# Minibinder design against a bacterial HEPN domain protein

The target was a bacterial HEPN domain-containing protein, possibly a single domain of it. Its site was largely helical, with exposed hydrophobic side chains, several charged groups and adjoining loops. The binder was a 93-residue minibinder that met this site mainly through its first two helices. All structures and binding effects described here were computed, not measured.

Target sequence: MTKIDVIKRWKESGRKNFDVARDMMKLGHYDWALFMGQLALEKLLKGLVVKRTGKLPPPVHNLVQLAKAARLSFDTNKTANLTTITRFHIVARYDDVKYEFYKEATESYAEKWVKIIEEYFVWIQKLY

Starting binder sequence: SISEEDIYSVLTIMAFFRYKPDLDEELKKRVVDVFLDDFMGNIELYLKALKYSPDLEPTLEYLKLLKETRPSEKKLIEKEEKGVKKKIKERKS

Here is the predicted structure of the unmutated complex.
């Protein structure tokens, strides 16, 4: 698989994830909408790491770390938002973290953060 | 080798199938597709990680959907399906 093909696959996968996140919002699965939205940004950033550096992306979910690996410049507001969105990756602990996240992921919370995720999705796409 | 993050990704997928069983089939297939993309389409690595799931019946459902999503890898997925079915049968004895 070529470098161009790898970059294309990451970018396309990020698009698919964001489309799933939107559908999860429509169905009221707000915790999963936020999780899928985090994955959308993660995949776009991983593809951008390959595009800008030629290196494999770090095997992490931390969006600030991935954005730095992709050599992006961004302000403290974006750093704070990417830090918050990173927490939507709900793989950590099955019982405690997932249940607390489910309770936190109300409709209004998810509407706010999915909108921010979409804004950042567009921003990162423009850097390709 | 299988990383800790590979195992946690699989456990997240199995939790998804356990806690969100009522999604329509097309959305489930899209979820399967995007999770497989986390492994860059490396089906063998993905199937290895699935063996760490304690949830045999959700794993079997996932494998059926994965087969529909990746028909070119049908034989490899069916081998894993047979293994999961064997574990379910042995649990009953």
């Amino acid at each position: 698989m070529t470098k161009i093909d790898v970059i294309k696959r990451w970018k396309e996968s990020g698009r698919k994830n964001f489309d799933v996140a939107r559908d999860m919002m429509k169905l009221g699965h707000y915790d999963w909408a936020l999780f899928m939205g985090q994955l959308a940004l993660e995949k776009l950033l991983k593809g951008l790491v390959v595009k800008r550096t030629g290196k494999l992306p770090p095997p992490v979910h931390n969006l600030v770390q991935l954005a730095k690996a992709a050599r992006l410049s961004f302000d403290t507001n974006k750093t704070a938002n990417l830090t918050t969105i990173t927490r939507f990756h709900i793989v950590a602990r099955y019982d405690d973290v997932k249940y607390e996240f489910y309770k936190e992921a109300t409709e209004s919370y998810a509407e706010k953060w999915v909108k921010i995720i979409e804004e950042y999705f567009v921003w990162i796409q423009k850097l390709y | 080798s299988i990383s800790e993050e590979d195992i946690y990704s699989v456990l997240t997928i199995m939790a998804f199938f356990r806690y969100k069983p009522d999604l329509d089939e097309e959305l489930k297939k899209r979820v399967v597709d995007v999770f497989l993309d986390d492994f860059m389409g490396n089906i063998e690595l993905y199937l290895k990680a699935l063996k760490y799931s304690p949830d045999l019946e959700p794993t079997l459902e996932y494998l059926k959907l994965l087969k529909e999503t990746r028909p070119s890898e049908k034989k490899l997925i069916e081998k894993e399906e047979k293994g999961v079915k064997k574990k379910i049968k042995e649990r009953k004895s």

Each design was made from, and compared with, the running best, which was initially the starting binder.

Design 1. Following R18F and R30Q, the binder was predicted to bind far less tightly. Binder Arg30, in helix 2, had rested against target Val20 and formed a salt bridge with target Asp23, whereas Arg18 in helix 1 had no steady contact. The variant could not be placed reliably on the target. Glutamine's lack of charge was a plausible cause, though R18F may have contributed.

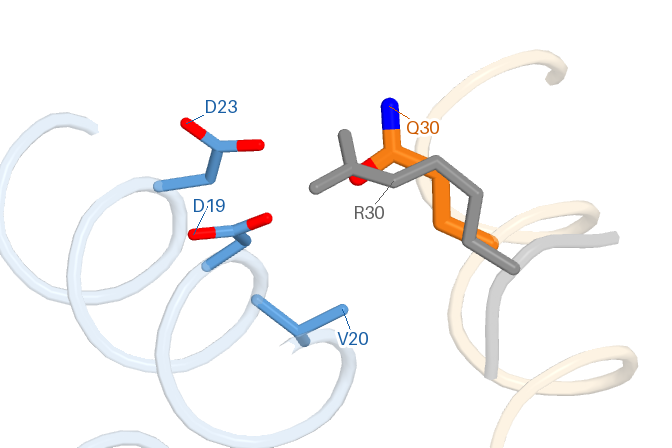
R30Q near target Asp19, Val20 and Asp23, with the old side chain gray, the new one orange and target residues blue. Here and below, any dashes link polar atoms that lie close in one sampled model; a bond that most other predictions lack is treated as absent in the text.

Design 2. The V31L and V34W variant showed much poorer predicted binding. In helix 2, binder Val31 had touched target Met36, while Val34 had lain against target Lys16 and Asn17, with a backbone hydrogen bond to Lys43. No dependable complex emerged. Tryptophan may have been too bulky here, but its effect could not be separated from the leucine's.

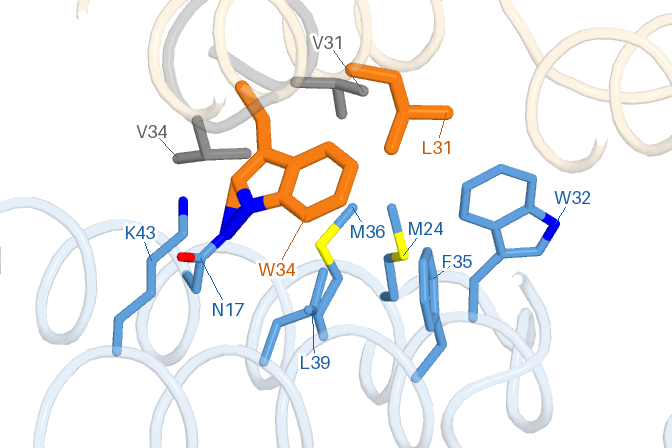
V34W and V31L near target Asn17, Met36 and Lys43.

Design 3. Once V31I and D37A were made, the binder was expected to grip more loosely than the running best. Binder Asp37, in helix 2, had hydrogen-bonded to target Ser13 and paired with Lys16; alanine merely touched Ser13. Residue 31 moved from target Met36 to Met24, and the backbone bond from binder Val34 to target Lys43 disappeared. Losing these polar links probably outweighed a new salt bridge between binder Glu5 and target Lys46.

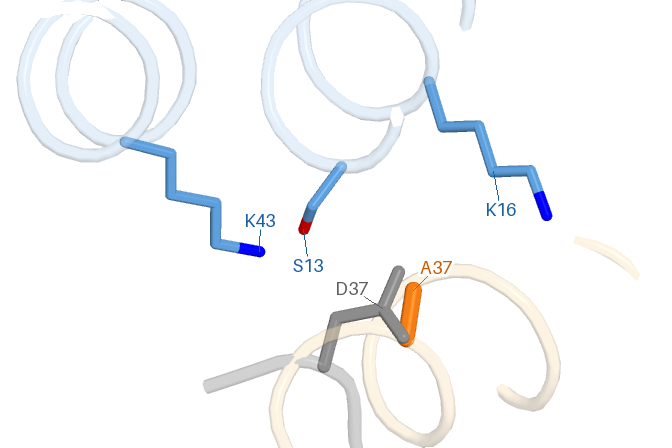
D37A near target Ser13, Lys16 and Lys43.

Design 4. Introducing R30E and F35Q brought a steep decline in predicted binding and left the binder's placement uncertain. Glutamate put a negative charge where binder Arg30 had paired with target Asp23. Glutamine replaced binder Phe35, a helix 2 ring that had nestled against target Phe35 and Met36. Either could have mattered, though the result resembled the earlier removal of Arg30.

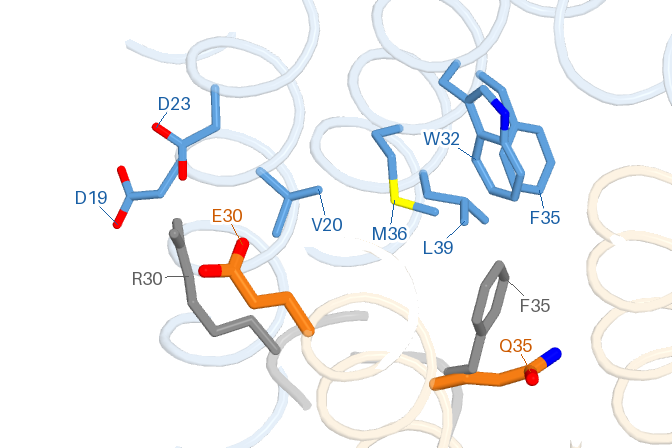
R30E and F35Q near target Asp23, Phe35 and Met36.

Design 5. Swapping in F16S and D33Y left a weaker predicted binder, with no trustworthy model of the complex. Binder Phe16, in helix 1, had covered target Met24 and Trp32, a hydrophobic surface that a small polar serine would presumably leave exposed. Tyrosine also removed the charge that had linked binder Asp33, in helix 2, to target Lys16.

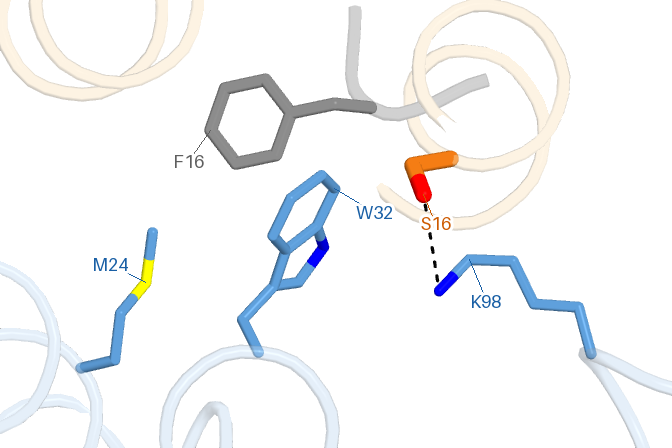
F16S near target Met24, Trp32 and Lys98.

Design 6. Following L27A and D38T, the binder was predicted to bind much less tightly. In helix 2, binder Leu27 had leaned on target Val20 and Asp23, and Asp38 had formed a salt bridge with target Lys43. Alanine offered less hydrophobic surface and threonine no charge, but without a reliable binding position neither could be singled out.

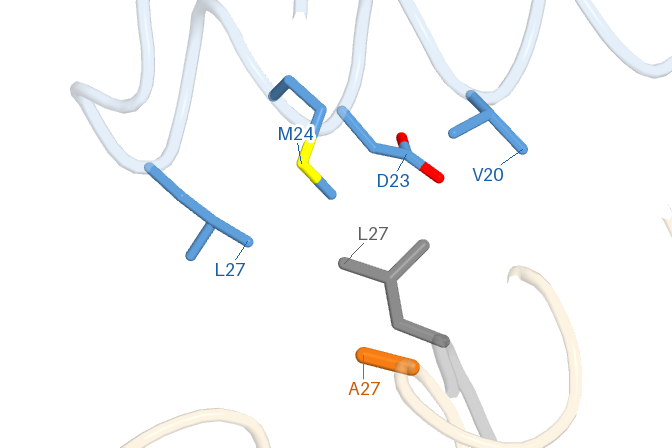
L27A near target Val20, Asp23, Met24 and Leu27.

Design 7. The E5A and F35H variant showed poorer computed binding. In helix 1, binder Glu5 had only grazed the target's Pro59–His61 loop, and alanine settled against Pro59. His35 kept no steady contact where phenylalanine had met target Phe35 and Met36. Binder Phe16 shifted from target Met24 toward Phe35, and binder Asp37 lost its hydrogen bond to target Ser13, suggesting a less favorable seating.

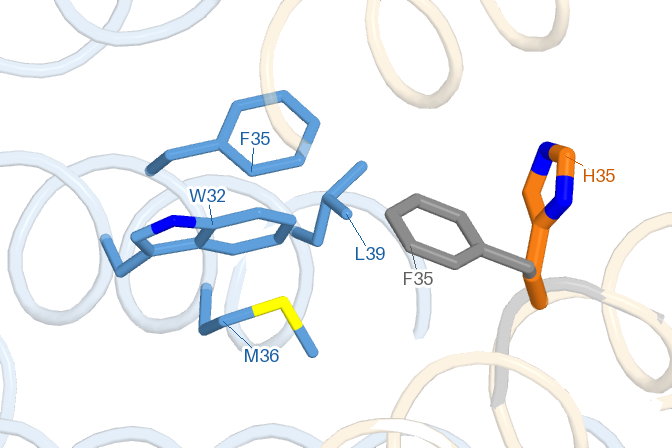
F35H near target Trp32, Phe35, Met36 and Leu39.

Design 8. Once E5K and D33V were made, the modelled grip was looser than that of the running best. Binder Lys5 lay against target Pro59. Binder Val33 still touched target Lys16 but could not form aspartate's salt bridge. That loss may explain the decline, although the charge reversal at position 5 was not tested alone.

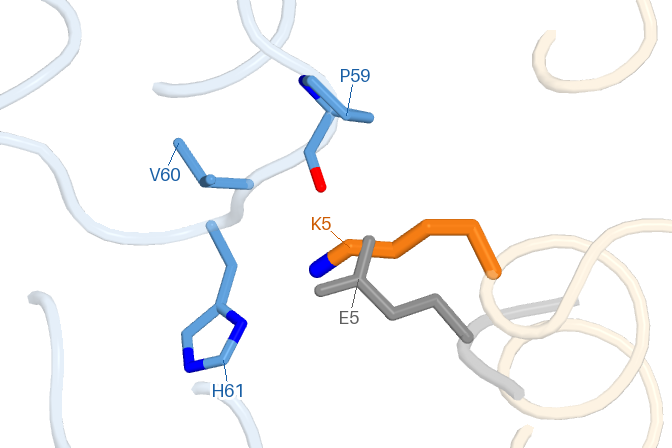
E5K near target Pro59, Val60 and His61.

Design 9. Introducing Y8E and V34I gave an improvement in predicted binding. Binder Ile34 kept valine's contacts with target Lys16, Asn17 and Lys43 and also reached Val20, so its extra methyl group may have filled spare room. In helix 1, Glu8 only brushed target His61 and Val91, where tyrosine had rested on Val91. Binder Phe35 lost its packing against target Met36. Both edits were carried forward as the new running best.

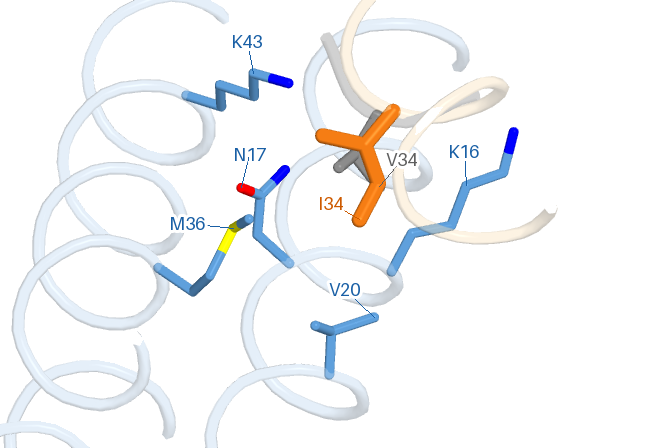
V34I near target Lys16, Asn17, Val20, Met36 and Lys43.

Design 10. Swapping in L11M and F35T left an about equally good binder in the prediction, and neither edit was kept. In helix 1, binder Leu11 had lain against target Arg93, while methionine just skimmed Ala92. Thr35 made no steady contact, and Ile34 lost its backbone bond to target Lys43. Binder Phe35 had been only marginally engaged in the running best, which may be why it could be spared.

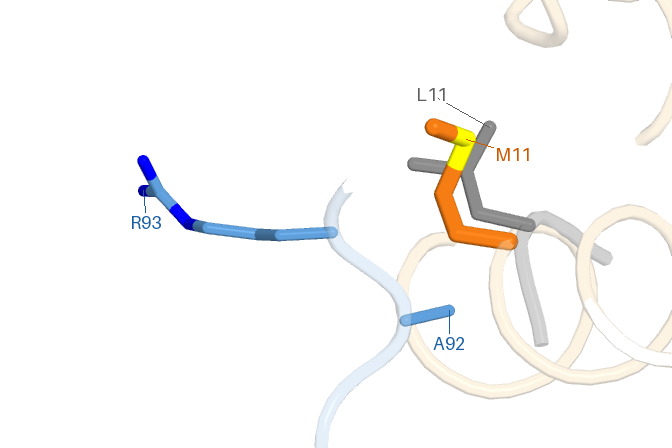
L11M near target Ala92 and Arg93.

Design 11. Following L27M and I34S, the binder was predicted to bind less tightly. Binder Ser34 hydrogen-bonded to target Asn17 and kept the backbone bond to Lys43, but gave up isoleucine's packing against Lys16, Asn17 and Val20. Binder Met27 extended leucine's contact from target Val20 to Asp23 and Met24. The additions apparently did not make up for the nonpolar bulk lost at position 34.

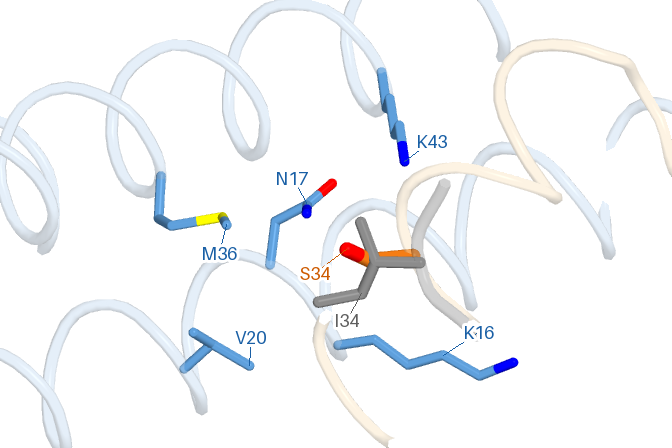
I34S near target Lys16, Asn17, Val20 and Lys43.

Design 12. The D22E and I34M variant showed essentially unchanged predicted binding and was not carried forward. Binder Met34 covered the same target residues as isoleucine and reached Met36, but lacked the backbone bond to Lys43. Binder Asp37 also lost its hydrogen bond to target Ser13, so gains and losses may have cancelled. Binder loop residue 22 stayed at the fringe, near target His29.

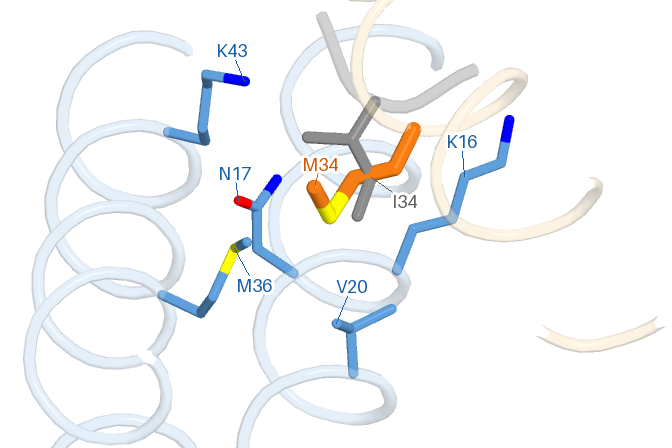
I34M near target Lys16, Asn17, Val20, Met36 and Lys43.

Design 13. Once K20I and G41W were made, the binder was expected to grip about as tightly as the running best, which stayed in place. Both positions lay in binder loops. Ile20 kept lysine's contact with target Trp32 but lost its salt bridge to Asp31. Trp41 spread over target Met1, Arg9 and Trp10, where glycine had hardly reached Arg9. Neighboring binder Met40 lost target Met1 and Arg9, so the ring seemed largely to take over existing contacts.

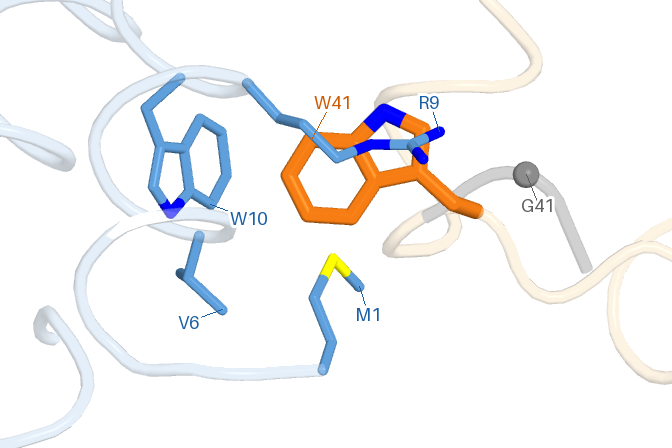
G41W near target Met1, Val6, Arg9 and Trp10.

Design 14. Introducing I13A and D38H produced an improvement in computed binding. Binder residue 13, in helix 1, had no steady contact before or after. His38 gave up aspartate's salt bridge with target Lys43 and only grazed Trp10, so the edited residues' own contacts did not explain the gain. Binder Ile34 and Phe35 both gained packing against target Met36, perhaps through a small resettling of helix 2. This became the running best.

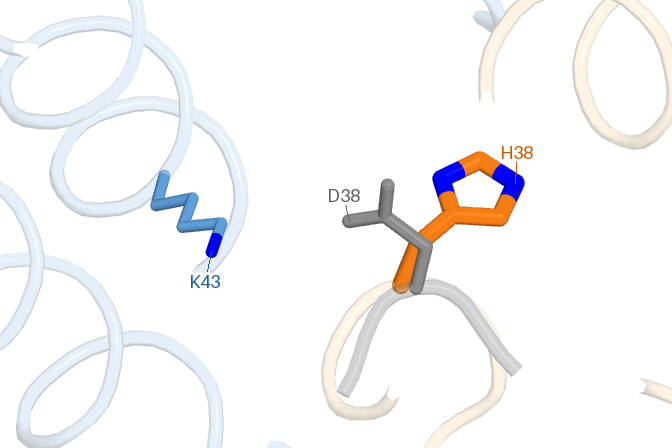
D38H near target Lys43.

Design 15. Swapping in Y19L and D37L left a far weaker predicted binder. In helix 1, binder Leu19 touched target Lys98, where tyrosine had made no steady contact. Leu37 lay against target Glu12, Ser13 and Lys16 but could supply neither aspartate's hydrogen bond nor its salt bridge, a likely cost on such a polar surface. Binder His38 gained a hydrogen bond to target Lys43 as Ile34 lost its own.

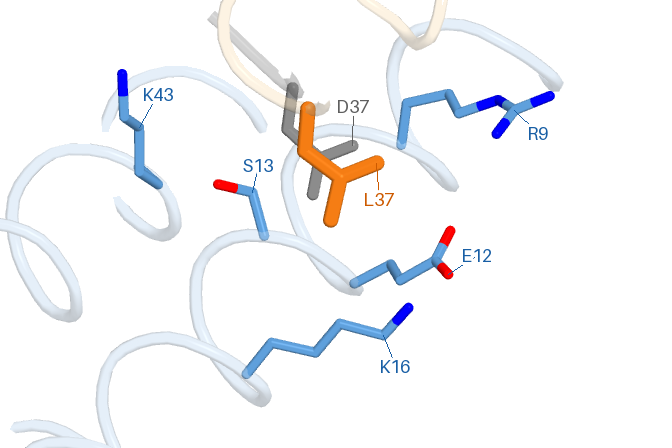
D37L near target Glu12, Ser13 and Lys16.

Design 16. Following Y19F and D37N, the binder was predicted to bind less tightly. Binder Phe19 rested against target Lys98, and Ile34 lost contact with target Met36. Asn37, though close to aspartate in shape, touched target Ser13 without the hydrogen bond or the salt bridge to Lys16. Together with the alanine and leucine variants, this suggested that position 37 needed its negative charge.

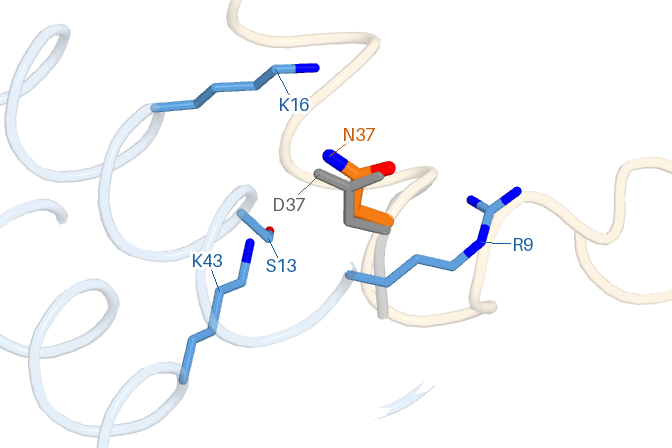
D37N near target Ser13 and Lys16.

Design 17. The T12N and Y19D variant showed better predicted binding, and both edits were kept. Binder Asp19 hydrogen-bonded to target Trp32 and formed a salt bridge with Lys98, polar links that tyrosine, leucine and phenylalanine had not made. In helix 1, Asn12 retained threonine's contact with target Phe35 and added Ala92. Binder Glu4 also paired with target Arg93, and binder Ala15 met target Trp32. Asp19 offered the clearest chemical explanation, but was not tested alone.

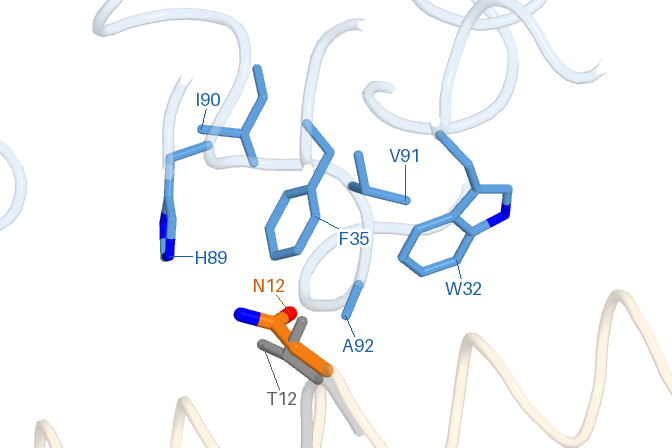
T12N near target Phe35, Val91 and Ala92.

Design 17 was the best overall, carrying Y8E, T12N, I13A, Y19D, V34I and D38H. It was predicted to bind far better than the starting binder, with a confidently modelled interface.

Final binder sequence: SISEEDIESVLNAMAFFRDKPDLDEELKKRVVDIFLDHFMGNIELYLKALKYSPDLEPTLEYLKLLKETRPSEKKLIEKEEKGVKKKIKERKS

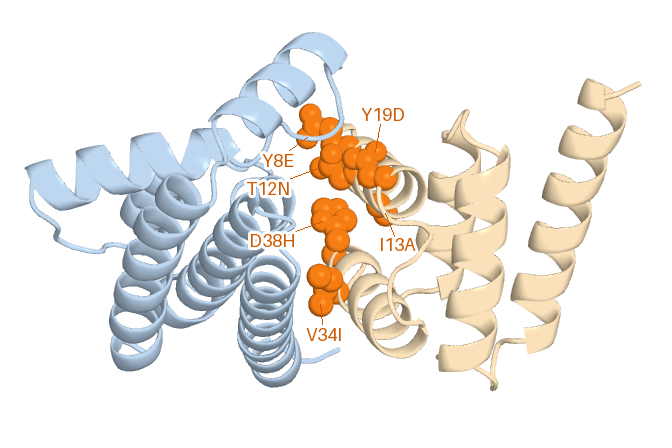
The whole final complex, with the target pale blue, the binder pale orange and side chains that differ from the start as orange spheres.

The predictions favored hydrophobic packing ringed by complementary charges, although paired edits made each position's role an inference. The nonpolar contacts came from binder Phe16 on target Met24, Trp32 and Met36, Leu27 on target Met24, and Met40 beside target Arg9 and Trp10. Position 34 suited a medium-sized hydrophobic side chain, such as isoleucine or methionine, reaching target Val20. Binder Phe35 met target Phe35 and Met36, though threonine was tolerated in one design.

Around these, the predictions favored binder Arg30 opposite target Asp23, Asp37 opposite target Ser13 and Lys16, and Asp19 opposite target Trp32 and Lys98. In the final model, binder Glu4 and Glu8 also paired with target Arg93, whereas the starting salt bridge from Asp38 proved dispensable. The predictions argued against removing the charge at binder positions 30, 37 and, less clearly, 33, against shrinking 16 or 27, and against serine or tryptophan at 34.